# Designing a minibinder against MntR

The target is the transcriptional regulator MntR from *Azospirillum brasilense*.

Target sequence: MPDADRQAANFQRVREAHQTEVAEDYVELIADLIDTTGEARAADIARRLGVAHPTVVKTIARLQRDGLVATQPYRSIFLTDAGRAMAERSRQRHAIVVGFLKTIGVSEETAHRDAEGIEHHVSEETLAAFERIIQSRAPG

Starting binder sequence: SREERLASGRRTLRLVVDFLLEESGPDATEADYERVLDIARGFVAGVVKDAESEEWFEARIRRRAQ

The two are predicted to dock like this:
Amino acid sequence: MPDADRQAANFQRVREAHQTEVAEDYVELIADLIDTTGEARAADIARRLGVAHPTVVKTIARLQRDGLVATQPYRSIFLTDAGRAMAERSRQRHAIVVGFLKTIGVSEETAHRDAEGIEHHVSEETLAAFERIIQSRAPG
Amino acid sequence: SREERLASGRRTLRLVVDFLLEESGPDATEADYERVLDIARGFVAGVVKDAESEEWFEARIRRRAQ
């Protein structure tokens, strides 16, 4: 059995990585809702993510504390500058991973599904390498 | 099903690893192989999530490095 302090540190690392993944998914969805419907509301987020409404409320409160979103009376959710930057970065990461997978012969549907799983686990250096490979193999 | 998703993920992992090893060519450095290992580890963590796949890609990449 590993040392208790090392085991606790490992579990904390996993929890923090998960929270970052959740934050990225939320701000990206919030940006999408604002772009397509003009507003983001907790009920729409809950529906799209398949998550209970109270969980969304707790997560939004955390994101607001972290400076990524702002709320208004009567419940519209807005992205701060930091939240928008995170959403843009998340969109870009997703597109790069999908583009790479398609470049190497993965089908459109599979590329999007696999990208959802791996995009949070890919370093900036790896994303840069993927982008270079996409560009070197672009058909035109 | 879960087994179909795992099979799909394993196929994609193999395509990724094999493609990156071919891109590296015969003059690939140790750093190039470490990079392929890091990418494969991310893929297992996000999509495949099993130790057998990790053992597979480590063995595959190590053979090419030798």

All structures and binding outcomes here come from computation, and none has been measured.

## Y33F/R35Q

Both changes lie in the binder's second helix. Y33 has no lasting contact with the target, while R35 forms a salt bridge with the target's E125 and a hydrogen bond to T126.

The candidate's predicted engagement with the target intensifies, and it becomes the parent. F33 stays off the interface, and Q35 only grazes E125 and T126. The contacts do not explain the gain, but the salt bridge appears dispensable.

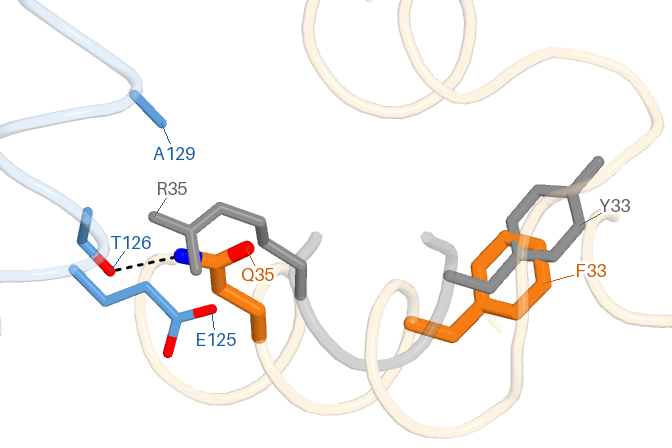
R35Q and Y33F with the target's E125, T126 and A129; old side chains are gray, new ones orange and target residues blue. Here and below, any dashes link polar atoms that lie close in one sampled model; the description keeps to bonds found in a majority of the models.

## L15R/A45P

L15, in the first helix, brushes the target's I104 and V106. A45, in the second, lightly touches its H121.

By the model's reckoning, this candidate is a far weaker binder than the parent, and it cannot be placed reliably. Arginine brings charge to a nonpolar patch and proline interrupts helical hydrogen bonding, so either could be responsible.

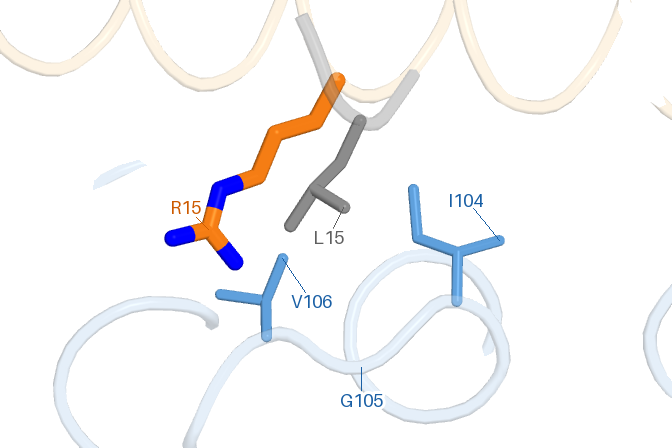
L15R near the target's I104, G105 and V106.

## L15M/L20Q/E23D

All three changes fall in the first helix. L15 skims the target's I104 and V106, L20 skims F100 and I133, and E23 forms a salt bridge with R137.

Predicted affinity decreases sharply from the parent's, and no dependable arrangement emerges. Glutamine may be too polar for its neighbours, and the shorter aspartate may struggle to reach R137.

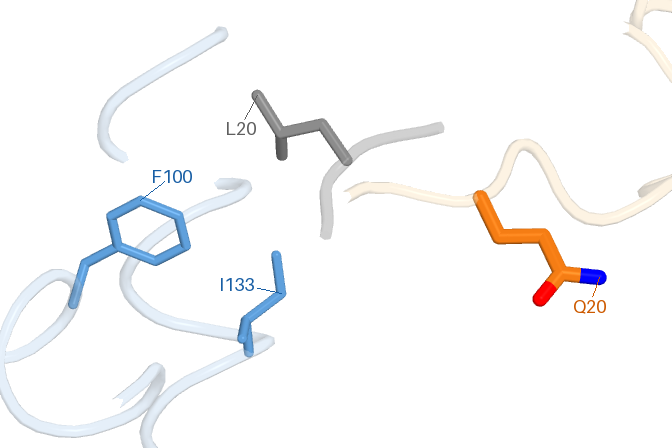
L20Q, laid onto the earlier design's pose, with the target's F100 and I133.

## L15H/E23L

This pair replaces the leucine beside the target's I104 and V106 and the glutamate paired with its R137.

Think of it as a large downgrade to predicted binding, with the binder's position left uncertain. Histidine adds polarity at a greasy spot, while leucine cannot form a salt bridge. Both plausibly cost something.

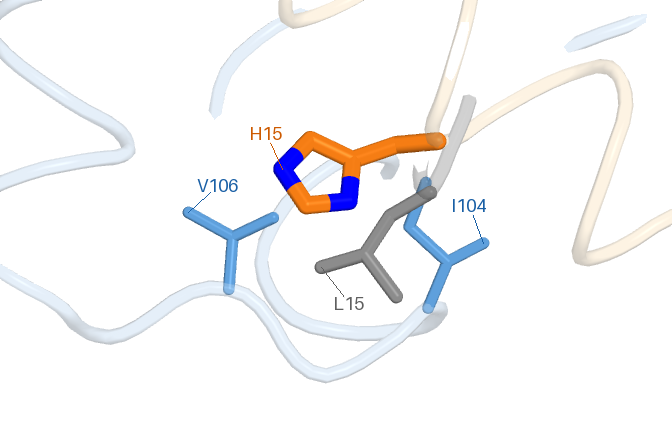
L15H beside the target's I104 and V106.

## F19A/F57M/R64A

F19, in the first helix, rests against the target's F100, I104, I133 and R137. F57 and R64, in the third, make no persistent contact with the target.

What these changes produce is tighter modelled binding, and all are carried forward. A19 touches only I104, and M57 and A64 remain off the interface. The binder's L15 now packs against I104, E22 pairs with R137 and E23 leans on I133, although F43 leaves D114. Removing the ring may let its neighbours settle closer, but the distant changes could also contribute.

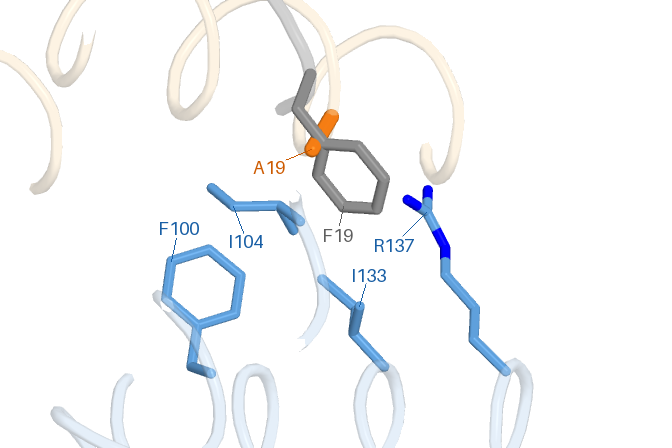
F19A among the target's F100, I104, I133 and R137.

## R5E/E23D/V47A

R5, early in the first helix, has no regular partner on the target. E23 contacts the target's I133 and R137, and V47, in the second helix, lies against D114.

Predicted engagement fades relative to the parent. E5 finds no partner either, D23 keeps I133 but trades R137 for a salt bridge with R132, and A47 only brushes D114 and I118. The shorter side chains probably fit less well.

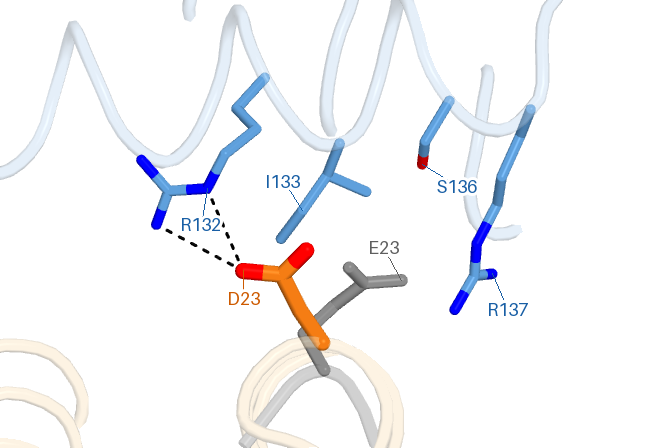
E23D with the target's R132, I133, S136 and R137.

## E22K/I39P

E22 pairs with the target's R137, and I39, in the second helix, packs against its T126 and F130.

The model reckons this a much weaker binder than the parent and finds no convincing placement. Lysine would face a like charge, while proline would sacrifice packing and probably distort the helix.

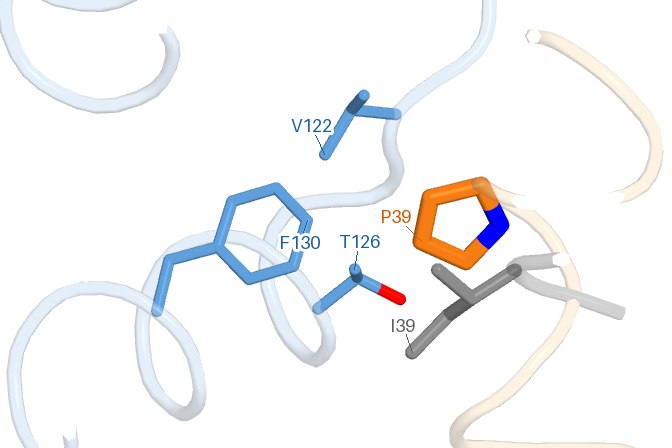
I39P with the target's V122, T126 and F130.

## V16W/A19S

V16 sits against the target's F100 and I104, and A19, a helical turn away, also touches I104.

Computed affinity falls far below the parent's, and the geometry of the complex is unresolved. Tryptophan may be too large for the space, and serine is a less natural partner for isoleucine.

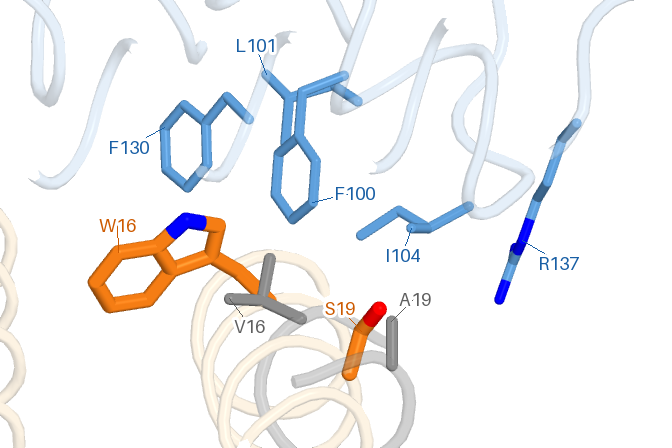
V16W and A19S with the target's F100, L101, I104, F130 and R137.

## V16F/Q35R

The valine against the target's F100 and I104 becomes aromatic, and Q35, now resting on its E125, reverts to arginine.

This is a major downgrade to predicted binding. F16 keeps the old contacts and reaches L101, I118 and F130, while R35 touches E125 without a salt bridge. The binder's T12 shifts its packing from D114 to V106, and F43 loses L101. The ring seems to win its contacts by displacing its neighbours, though its effect is not isolated.

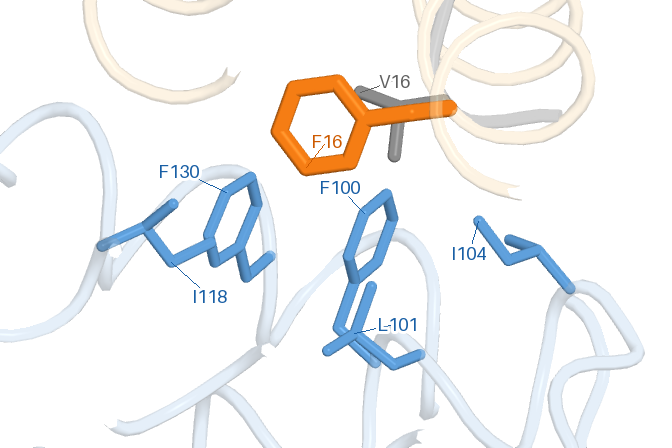
V16F among the target's F100, L101, I104, I118 and F130.

## T12F/Q35K

T12, in the first helix, packs against the target's D114 and hydrogen-bonds to it. Q35 lies against E125.

The changes produce far weaker modelled binding, with no trustworthy docking. Phenylalanine removes the hydroxyl and puts bulk beside a carboxylate, a likely penalty. The lysine's share is unknown.

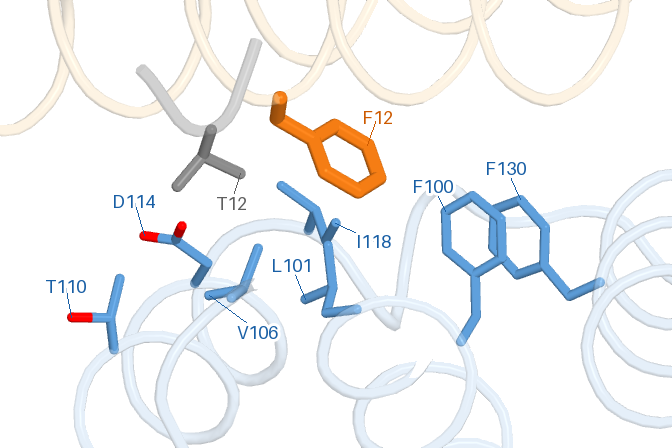
T12F with the target's F100, L101, V106, T110, D114, I118 and F130.

## L15I/E23K

L15 packs against the target's I104, and E23 contacts its I133 and R137.

Predicted engagement fades steeply, and the binder has no well-defined position. Lysine would turn attraction to R137 into repulsion. Isoleucine, branched close to the backbone, may also fit differently from leucine.

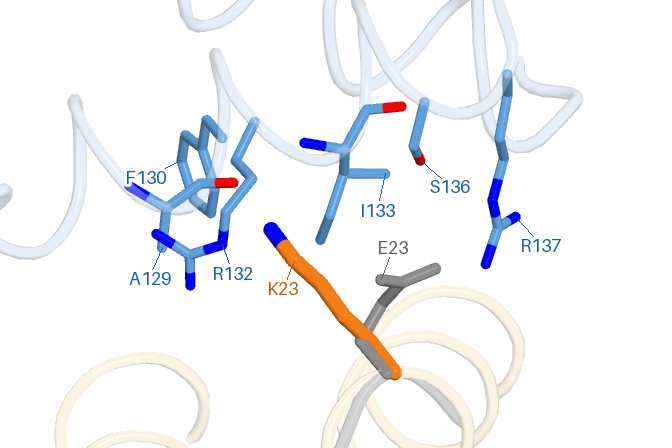
E23K, laid onto the earlier design's pose, with the target's A129, F130, R132, I133, S136 and R137.

## A19I/E23D/Q35K

A19 touches the target's I104, E23 meets I133 and R137, and Q35 rests on E125.

By the model's reckoning, the candidate binds far more weakly than the parent, in no settled orientation. Aspartate again shortens the reach toward R137, but the effects of the three changes cannot be separated.

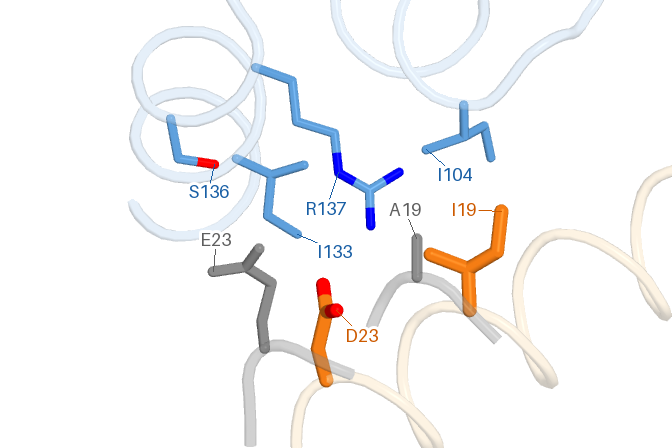
E23D and A19I with the target's I104, I133, S136 and R137.

## T12R/A19F/F43L

T12 hydrogen-bonds to the target's D114, and A19 touches I104. F43, in the second helix, packs against L101 and I118.

Expected affinity drops far below the parent's, and the model cannot position the binder with confidence. Arginine could in principle pair with D114, but may be too long for threonine's place. Leucine may leave some of F43's space unfilled.

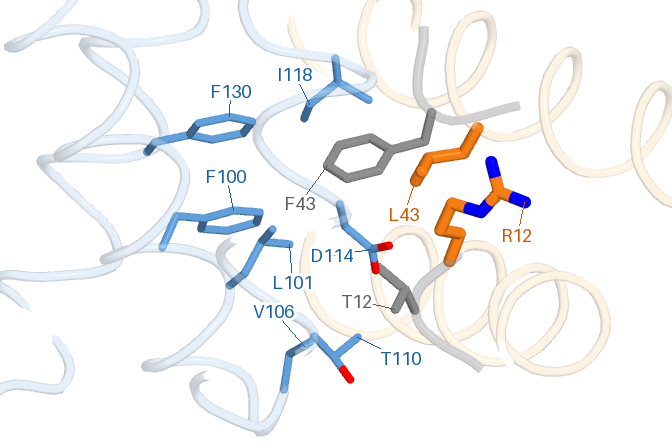
T12R and F43L, laid onto the earlier design's pose, with the target's F100, L101, V106, T110, D114, I118 and F130.

## G42L/A45V

Both positions lie in the second helix. G42 makes only glancing contact with the target's I118, and A45 now has no consistent contact.

Think of the pair as an upgrade to predicted binding; it becomes the parent. L42 packs against I118, H121 and V122, while V45 stays clear of the target. Leucine probably fills space that glycine left empty, and it also favors a helix more, although a contribution from valine cannot be excluded.

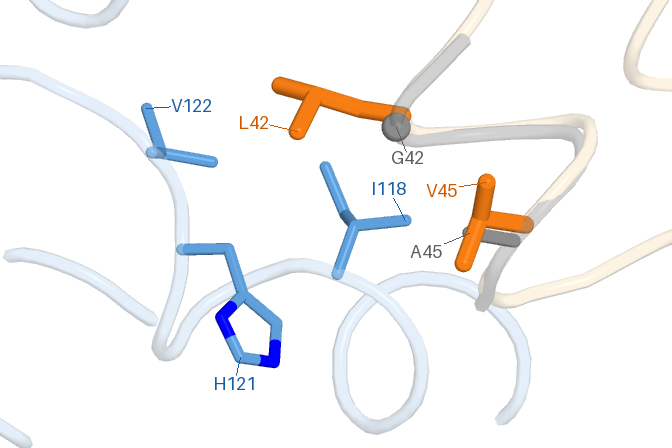
G42L and A45V with the target's I118, H121 and V122.

## E23Q/Q35V/I39M

E23 contacts the target's I133 and R137, Q35 now grazes E125 and A129, and I39 packs against T126 and F130.

The result is much weaker computed binding, without a credible model of the complex. Glutamine keeps glutamate's length but loses its charge, which suggests that reach alone is not enough. The other two changes may equally have disturbed the second helix's fit.

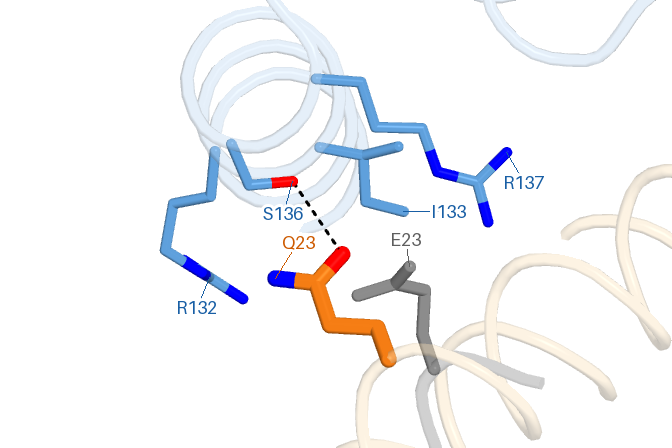
E23Q with the target's R132, I133, S136 and R137.

## L42A/V47I

L42 covers the target's I118, H121 and V122, and V47 lies against its D114.

Predicted engagement fades greatly. A42 retains only H121, which the binder's V45 now also touches, and I47 leaves D114 and just skims I118. The loss supports the value of leucine's bulk at position 42, though the change at 47 may share the responsibility.

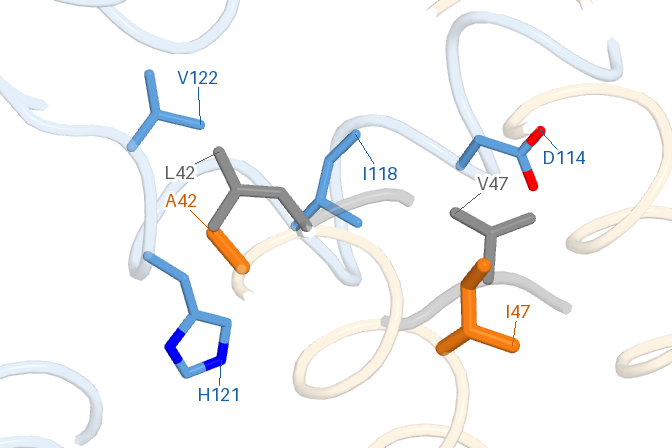
L42A and V47I with the target's D114, I118, H121 and V122.

## A19F/L37A

A19 touches the target's I104, while L37, in the second helix, has no stable contact with the target.

The model rates this candidate about as good a binder as the parent, which is retained. A37 stays off the interface, and F19 regains F100, I133 and R137 alongside I104. In exchange, the binder's E22 loses R137, E23 loses I133 and F43 loses F130. These gains and losses appear to cancel, so alanine is not clearly superior at position 19.

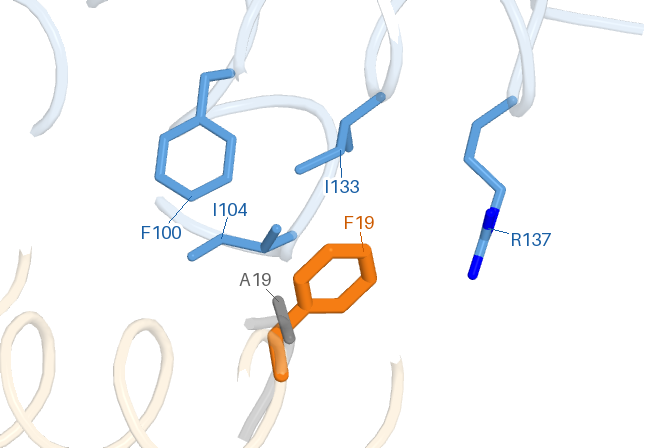
A19F among the target's F100, I104, I133 and R137.

## Q35K/F43L

Q35 lightly touches the target's E125 and A129, and F43 packs against its L101, I118 and F130.

Modelled affinity decreases greatly from the parent's. K35 forms a salt bridge with E125, and further bridges join the binder's R5 to D114 and its D50 and E54 to R113. However, L43 exchanges L101 and F130 for D114 while keeping I118, L42 loses V122, and V47 loses D114. The new charge pairs apparently cannot repay the lost packing.

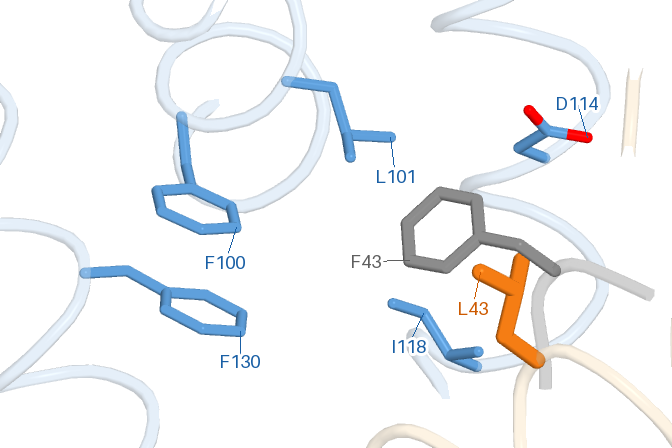
F43L with the target's F100, L101, D114, I118 and F130.

## The final design

The best design is the G42L/A45V candidate, which also carries Y33F/R35Q and F19A/F57M/R64A. It is predicted to bind far better than the starting design, with a confidently modelled interface.

Final binder sequence: SREERLASGRRTLRLVVDALLEESGPDATEADFEQVLDIARLFVVGVVKDAESEEWMEARIRRAAQ

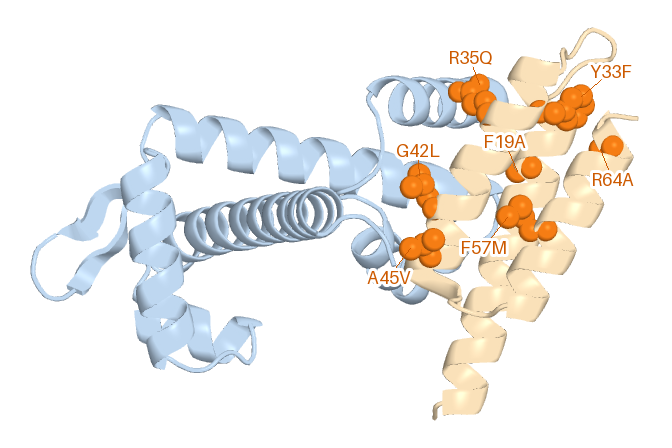
The whole final complex, with the target pale blue, the binder pale orange and the side chains that differ from the start as orange spheres.

## What MntR wants from a binder

Every candidate combines changes, so preferences at single positions are inferences. The predictions favor close nonpolar packing from the binder's first two helices. In the first, L15 and a compact V16 cover the target's I104, with V16 also meeting F100, and position 19 accepts alanine or phenylalanine. In the second, I39 meets the target's T126 and F130, a leucine at 42 covers I118, H121 and V122, and an aromatic F43 reaches L101, I118 and F130.

Around this core, the predictions favor a small hydrogen-bonding threonine at binder position 12 and valine at 47, both against the target's D114, and glutamates at 22 and 23 facing R137. Neutral glutamine serves at 35, where a salt bridge to E125 seems unnecessary.

They disfavor proline within the second helix, bulky residues at 12 or 16, smaller ones at 42 or 43, polar replacements for L15, and shortening, neutralizing or reversing the acidic side chain at 23. Extra contacts appear to bring no benefit when they displace existing packing.